# Predicted effects of edits to a nanobody against a desulfoferrodoxin domain protein

The target was the desulfoferrodoxin ferrous iron-binding domain-containing protein from Nitrospirota.

Target sequence: MNRLSSRESPSALEQKHVPAIKAPDTVQAGAWFDVRINVGFMQEHPSTPEHWITKIKLLIDGSEAAESEFKKGGITSSNTVLSIKLASNARLEAIEHCNLHGTWISDPVDIKVT

Starting nanobody (VHH) binder, numbered sequentially along the chain: QVQLVESGGGSVQAGGSLRLSCAASGYFDNIIAIAWFRQAPGKGDERVAVIYTWVGVTNYADSVKGRFTISQDNAKNTVYLQMNSLKPEDTALYYCASRVLYPQRPDYLNWGQGTQVTVSS

In silico complex, binder last:
């Protein structure tokens, strides 16, 4: 599984593929909130019938929680919003699959639950 | 509807340091990158540094690597450019610009007016 190797001067492949997560740092237990996930955050990833991001998965504490599947290249973007709620502190990760360049995982994002 | 305001420019002798600030107002969570550009007399625009705000990843022009540092303070919605070991060739108008996620576009949409940096020998 591929991941960001350098936070300074990442490769072009890393810039196109490493998922980015935006979520609140702190949430209330049981309250719904949005998790935003984008692939191509640093450098736009193509979307063509032959080459696109086919899915994005959200992991909560290493377990798959939700998935967005992009069935049509050239039509869908690699951007999704997933609404979740948490009972306790959690670590979020996003996995994406590119049909040409394999599977990529984000750096973790820690959520504090109060 | 992001607005950017630069500050921290001025005159300094070669070898000196300055810190520029780019204060963002409006919907900061929509910003995906903030970059510093410079325009020197008789030269085109150069992007000297960028920070990708959701991930904290940075990139630098070769001309400033090791001397300039871009950073962010999310509590203040501000991005900084720390400029060390300044040289006369760093003299330029410095301005920041942002890219936003919605609508997703490859270009910088919001630009500040700039702050002058003058480095004398």
């Amino acid at each position: 599984m591929n991941r960001l190797s350098s936070r300074e001067s990442p490769s072009a492949l890393e810039q196109k593929h490493v998922p980015a997560i935006k979520a609140p740092d702190t949430v209330q237990a049981g309250a719904w909130f949005d998790v935003r996930i984008n692939v191509g955050f640093m450098q736009e990833h193509p979307s063509t019938p032959e080459h696109w991001i086919t899915k994005i998965k959200l992991l909560i504490d290493g377990s798959e929680a939700a998935e967005s599947e992009f069935k049509k290249g050239g039509i869908t973007s690699s951007n999704t919003v997933l609404s979740i709620k948490l009972a306790s502190n959690a670590r979020l990760e996003a996995i994406e699959h590119c049909n040409l360049h394999g599977t990529w995982i984000s750096d973790p994002v820690d959520i504090k639950v109060t | 509807q992001v607005q950017l305001v630069e500050s921290g420019g001025g005159s300094v002798q070669a070898g000196g340091s300055l810190r520029l600030s780019c204060a963002a107002s409006g919907y900061f969570d929509n910003i995906i990158a903030i970059a510093w550009f410079r325009q020197a007399p008789g030269k085109g625009d150069e992007r000297v540094a960028v920070i990708y705000t959701w991930v904290g990843v940075t990139n630098y022009a070769d001309s400033v690597k090791g001397r300039f540092t871009i950073s962010q303070d999310n509590a203040k919605n501000t991005v900084y450019l720390q400029m060390n070991s300044l040289k006369p060739e760093d003299t330029a108008l410095y301005y920041c610009a942002s890219r936003v996620l919605y609508p997703q576009r490859p270009d910088y949409l919001n630009w500040g007016q700039g702050t002058q940096v003058t480095v004398s020998s």

Every structure and every effect on binding described here was predicted by computation, and none was measured.

1. The first candidate was D29S+V55L. Binder Asp29 in CDR1 had grazed target Lys22 and Arg36, while Val55 in CDR2 had rested against target Ala20 and Phe41 and made a backbone hydrogen bond to Arg7. The variant was predicted to bind about as tightly as the starting design, which remained the current lead. Leu55 kept those contacts and added target Met42, while Ser29 grazed only Lys22. This hydrophobic patch apparently had room for a slightly larger aliphatic side chain.

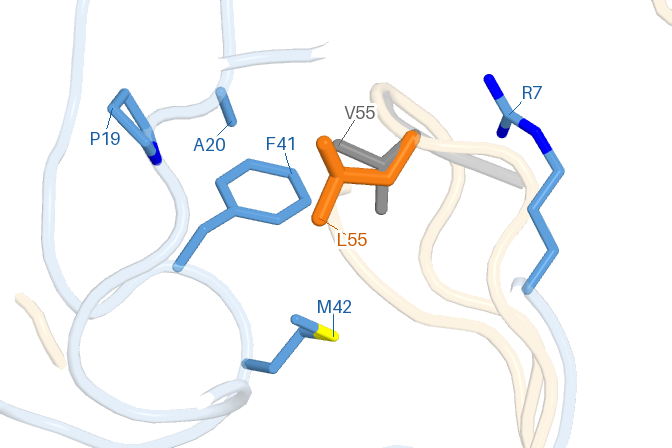
V55L near target Arg7, Ala20, Phe41 and Met42, with the old side chain gray, the new one orange and target residues blue. The close-ups each come from a single predicted structure, whose polar contacts are dashed; the text follows the consensus of the predictions, so the two can differ.

2. N30S+V55G changed binder Asn30, in marginal contact with target Arg36, and Val55, beside target Arg7, Ala20 and Phe41. When the pair was modelled, the complex was greatly destabilized. The binder could not be placed reliably, but glycine plausibly removed hydrophobic packing and loosened CDR2.

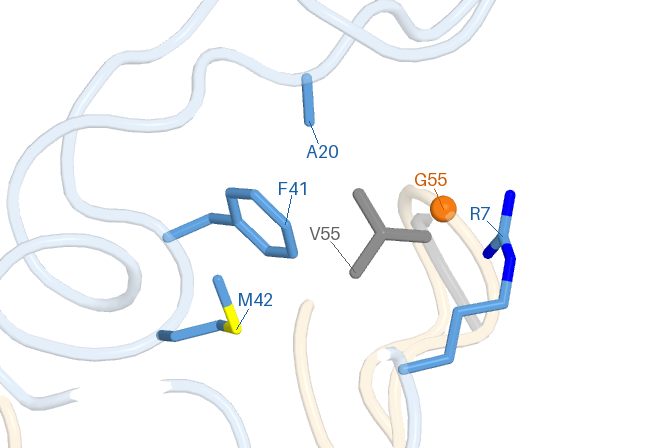
V55G with target Arg7, Ala20, Phe41 and Met42.

3. R99N shortened binder Arg99 in CDR3, which had lightly touched target Phe41 and Met42. The sequence containing it was predicted to bind more loosely. Asn99 made no persistent contact, suggesting that arginine's length was needed to reach this target loop.

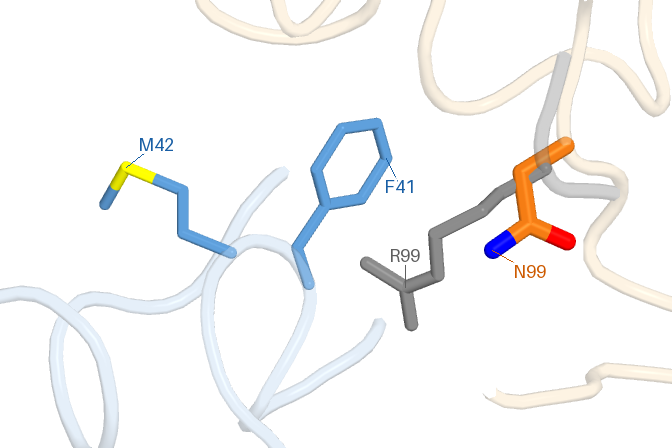
R99N with target Phe41 and Met42.

4. Y102G+P106M altered CDR3, where Tyr102 had hydrogen-bonded to target Asn79 and Pro106 had brushed target Glu44. Computed affinity matched that of the current lead, which was retained. Gly102 lost contact and Met106 still only brushed Glu44. Elsewhere, binder Asn30 gained a hydrogen bond to target Arg36 and binder Val55 reached target Met42, perhaps offsetting the loss.

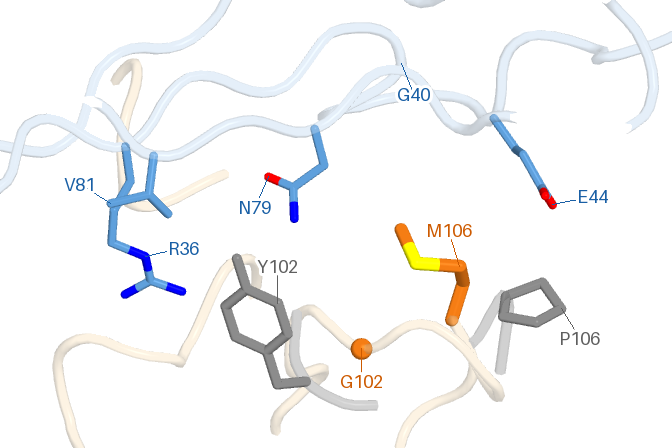
Y102G+P106M with target Arg36, Gly40, Glu44, Asn79 and Val81.

5. V55F+N59A replaced binder Val55, which had contacted target Arg7, Ala20 and Phe41, and binder Asn59, which had no regular partner. Set against the current lead, its predicted binding was inferior. The arrangement of the complex was too uncertain to assign contacts. A phenyl ring may have been too bulky where leucine had fitted, although N59A could also have contributed.

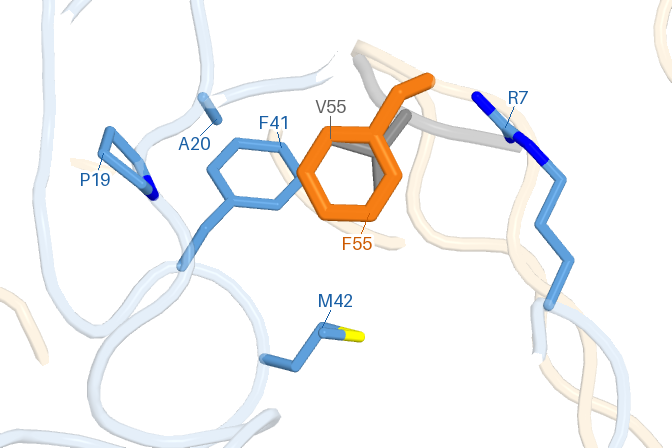
V55F with target Arg7, Ala20, Phe41 and Met42.

6. T53W+N59Y placed two aromatic residues in CDR2, where Thr53 had skimmed target Phe41 and Asn59 had made no lasting contact. The pair was predicted to be strongly detrimental to binding. No dependable structure of the complex emerged. The added bulk may have disturbed the loop, but neither edit could be singled out.

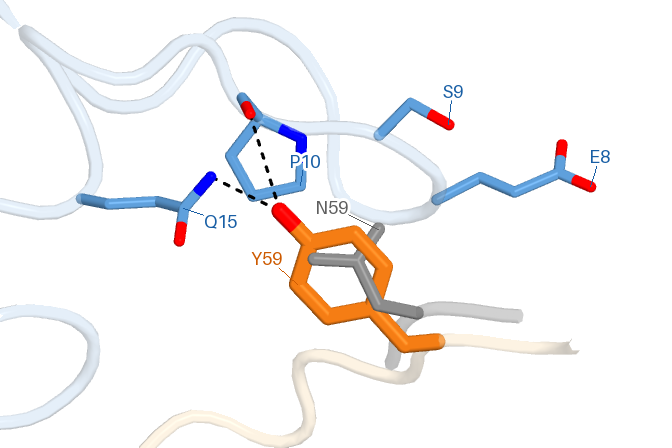
N59Y with target Glu8, Ser9, Pro10 and Gln15.

7. D29G+Y102L changed binder Asp29, loosely associated with target Lys22 and Arg36, and binder Tyr102, hydrogen-bonded to target Asn79. This candidate was predicted to bind less tightly than the current lead. Gly29 grazed only Lys22, and Leu102 found no partner. Binder Val57 gained target Leu4, but Trp54 lost target Arg36 and Phe41, and Val55 lost target Ala20. Since removing Tyr102 had been tolerated in candidate 4, the reduced CDR2 packing seemed the likelier cause.

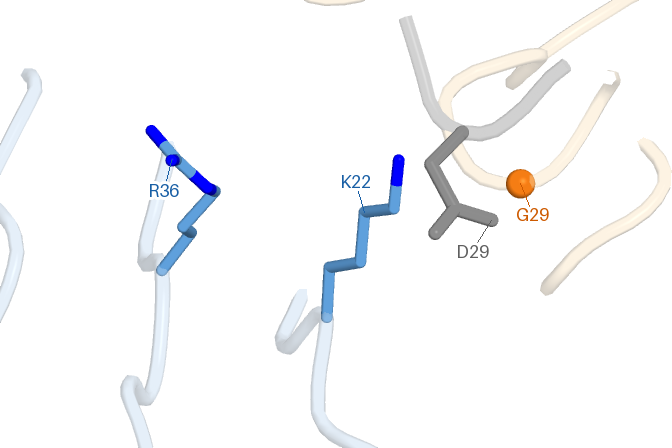
D29G with target Lys22 and Arg36.

8. Y27Q+N30K altered CDR1, where Tyr27 had lacked consistent contact and Asn30 had just reached target Arg36. The modelled complex was destabilized. Neither new residue engaged the target, although binder Trp54 gained target Asn38. Repulsion between Lys30 and target Arg36 was a possible reason, but the edits were not tested separately.

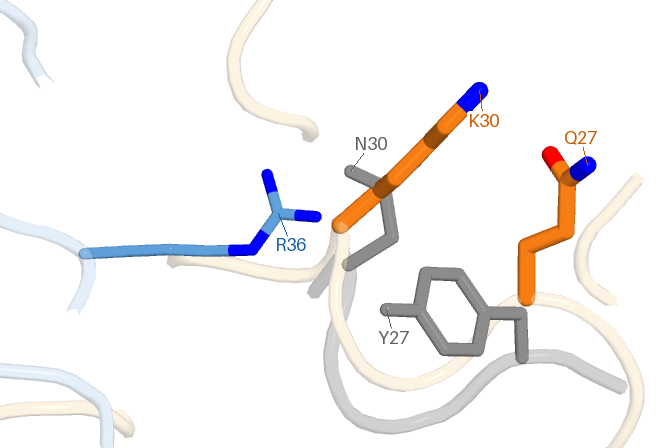
Y27Q+N30K with target Arg36.

9. V57I enlarged binder Val57 in CDR2, which had lain against target Arg7, Pro10 and Met42. The resulting sequence was predicted to bind more tightly and became the current lead. Ile57 kept Arg7 and Met42 and exchanged Pro10 for Phe41. Binder Ile32 and Trp54 lost target Phe41, but Trp54 gained target Ile37 and Asn38, and binder Arg99 hydrogen-bonded to the Phe41 backbone. The extra carbon probably filled the hydrophobic patch better and let neighbouring residues resettle.

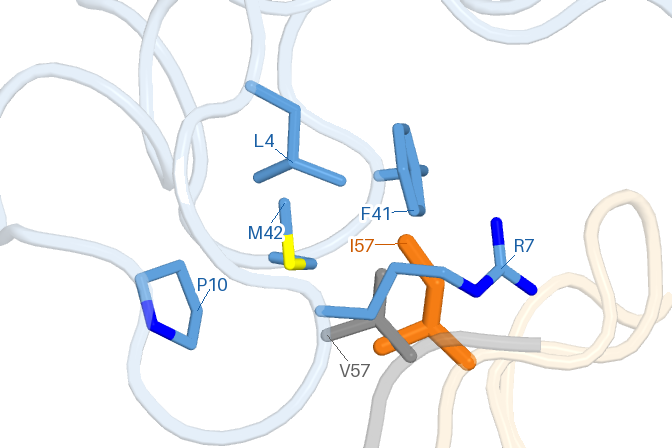
V57I with target Leu4, Arg7, Pro10, Phe41 and Met42.

10. L101M changed binder Leu101 in CDR3, which in the current lead touched target Asn38 and Asn79. Computed affinity increased, and the edit was carried forward with V57I. Met101 lay against target Arg36, Asn79 and Thr80 and formed a backbone hydrogen bond to Asn79. Binder Ile32 regained target Phe41, while binder Gln104 met target Ser77 and hydrogen-bonded to the Ser78 backbone. The flexible, unbranched methionine probably fitted along the target strands better, drawing CDR3 closer.

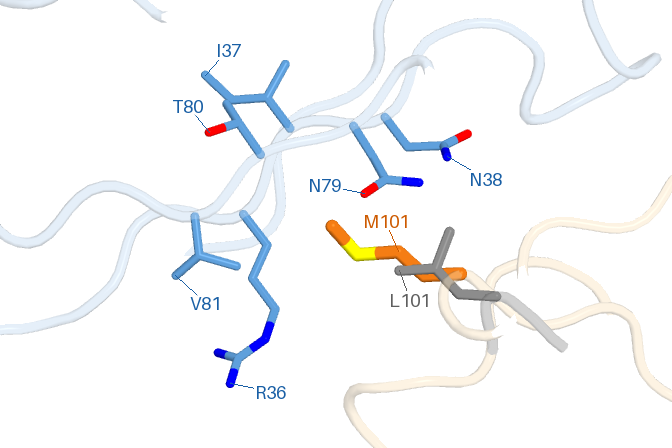
L101M with target Arg36, Asn38, Asn79 and Thr80.

11. I57N+Y102N replaced binder Ile57, then resting on target Arg7 and Phe41, and binder Tyr102, which touched and hydrogen-bonded to target Asn79. Predicted binding was far inferior to that of the current lead. Asn57 only skimmed target Arg7, Phe41 and Met42, and Asn102 disengaged. Binder Pro103 gained target Ser77, but Val55 and Arg99 lost their respective hydrogen bonds to target Arg7 and Gly40, and Met101 lost target Arg36. A polar amide probably suited the hydrophobic site at position 57 poorly, though Y102N may have shared responsibility.

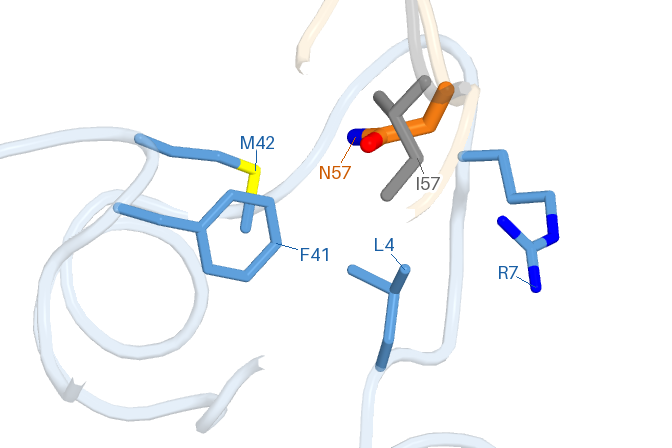
I57N with target Leu4, Arg7, Phe41 and Met42.

12. P103T changed binder Pro103, a CDR3 residue without sustained target contact. The edit was predicted to be detrimental to binding. Thr103 likewise had no partner, yet binder Arg99 lost its hydrogen bond to the target Gly40 backbone, and binder Gln104 lost target Ser77 and its bond to the Ser78 backbone. Proline's rigidity had probably held these neighbours in position.

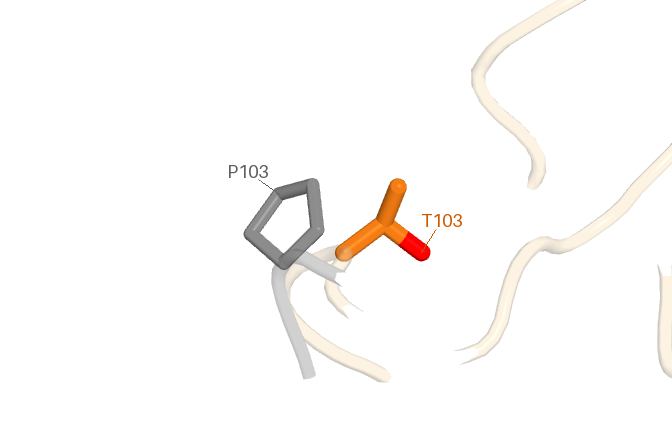
P103T, with no target residue close enough to be drawn.

13. Y52F+P106L changed binder Tyr52 in CDR2, seated against target Phe41 and Met42, and binder Pro106, by then firmly touching target Glu44. The candidate was expected to bind less tightly than the current lead. Both new residues kept those contacts, but hydrogen bonds from binder Met101 to target Asn79 and from binder Gln104 to target Ser78 disappeared. These losses lay in CDR3, hinting that replacing the proline had altered the loop, without excluding a role for the tyrosine hydroxyl.

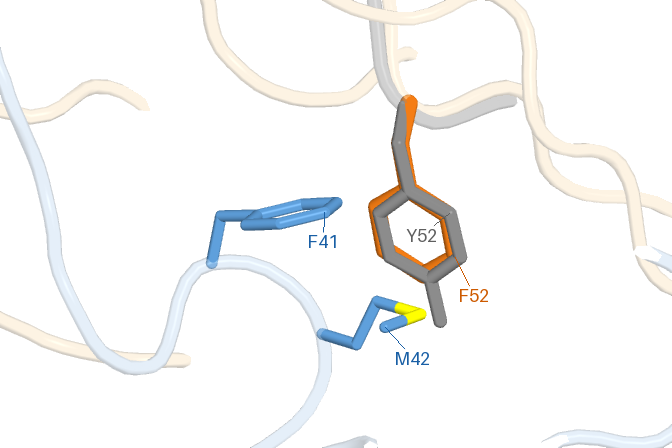
Y52F with target Phe41 and Met42.

14. Y27E+R105G replaced binder Tyr27, which had no regular partner, and Arg105 in CDR3, which had grazed target Glu44. When modelled, the complex was stabilized, and this candidate became the current lead. Glu27 remained unengaged and Gly105 still grazed Glu44, while binder Tyr52 gained a hydrogen bond to the target Met42 backbone. Contacts at the edited positions did not explain the improvement, and neither edit could be credited alone.

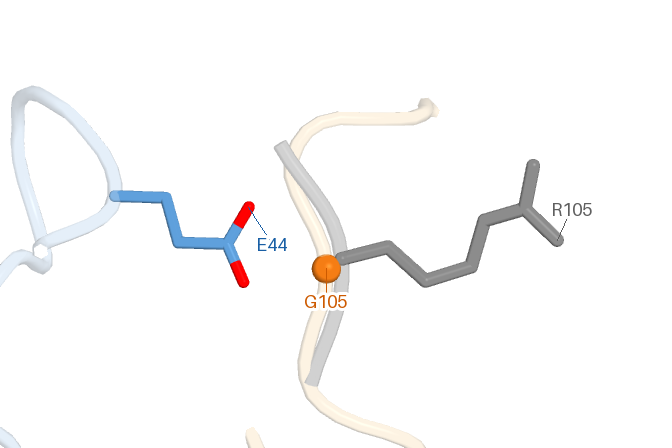
R105G with target Glu44.

15. D107S removed the charge of binder Asp107, a CDR3 residue lacking persistent target contact. The sequence was predicted to bind with essentially unchanged tightness, and the edit was not kept. Ser107 was equally unengaged, suggesting that this charge mattered little to the interface.

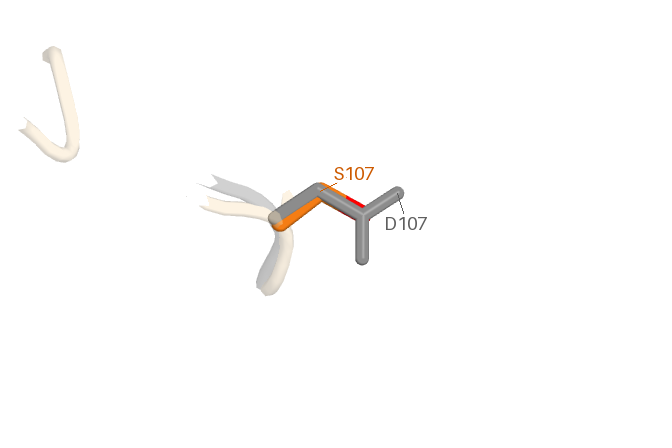
D107S, with no target residue close enough to be drawn.

16. I32V shortened binder Ile32 in CDR1, which had leaned on target Phe41. Computed affinity decreased relative to the current lead. Val32 still touched Phe41, and binder Met101 gained packing and a backbone hydrogen bond with target Asn38 while losing Thr80. Binder Tyr52 lost its bond to target Met42, and binder Gln104 lost target Ser77. The smaller side chain may have kept its contact by shifting the binder at the expense of others.

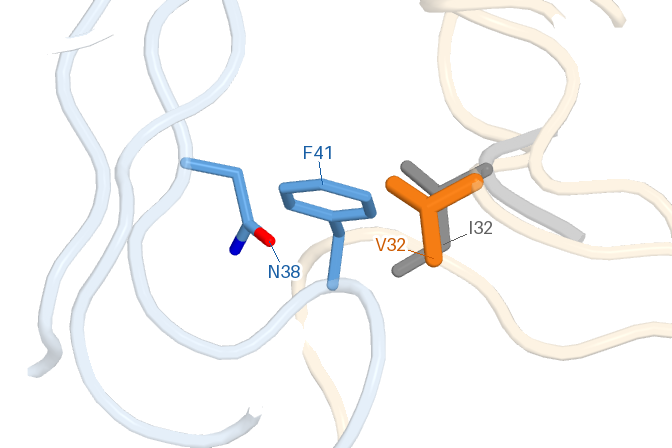
I32V with target Asn38 and Phe41.

17. I31V+P106G changed binder Ile31 in CDR1, which had no lasting contact, and binder Pro106, which rested on target Glu44. Against the current lead, predicted binding was inferior. Neither new residue held a target contact. Binder Asn30 gained a hydrogen bond to target Arg36, but binder Arg99 lost its bond to the target Gly40 backbone. Loss of proline's packing and stiffness was a plausible cause, although I31V was not isolated and methionine had been tolerated at position 106 in an earlier background.

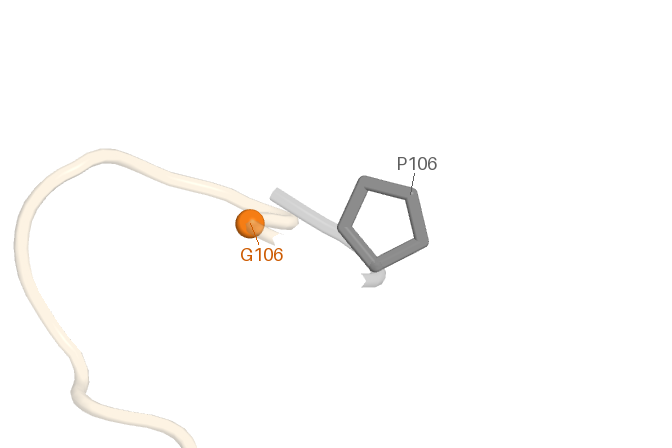
P106G, with the old binder laid onto the new pose and no target residue close enough to be drawn.

The best design overall was candidate 14, which carried Y27E+V57I+L101M+R105G. It was predicted to bind far better than the starting design, and its interface was modelled with confidence.

Final sequence: QVQLVESGGGSVQAGGSLRLSCAASGEFDNIIAIAWFRQAPGKGDERVAVIYTWVGITNYADSVKGRFTISQDNAKNTVYLQMNSLKPEDTALYYCASRVMYPQGPDYLNWGQGTQVTVSS

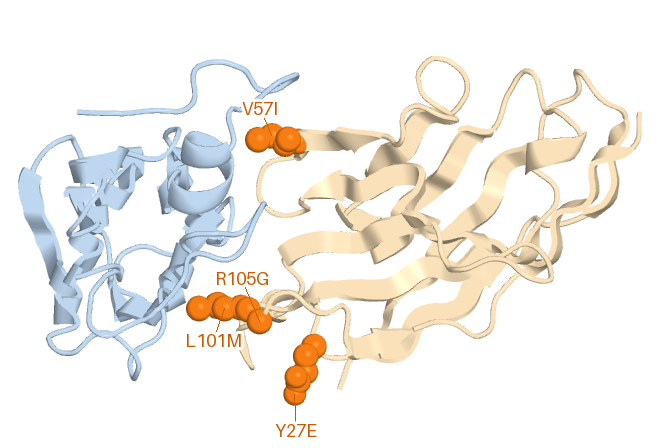
The final complex, with the target pale blue, the binder pale orange and the side chains that differ from the start as orange spheres.

The predictions favored hydrophobic cover over target Phe41 and Met42, supplied by binder Ile32, Tyr52, Val55 and Ile57. Isoleucine was preferred to valine at both 32 and 57, position 55 accepted valine or leucine, and Tyr52 added a hydrogen bond to the target backbone. Binder Trp54, never edited, spread its large ring across the target strands at Ala20 to Lys22 and Arg36 to Asn38. In CDR3, the models favored a long Arg99 reaching the backbone of target Gly40 and Phe41, a flexible Met101 along target Arg36, Asn79 and Thr80, and a rigid Pro103. That proline appeared to position the polar binder Gln104 beside target Ser77 to Asn79, while binder Pro106 covered target Glu44.

The predictions disfavored shortening binder Ile32 or Arg99 and exchanging Pro103 for threonine. Less certainly, because the evidence came from paired edits, they argued against glycine or phenylalanine at binder position 55, a polar residue at 57, bulky aromatics at 53 and 59, lysine at 30, and leucine or glycine at 106.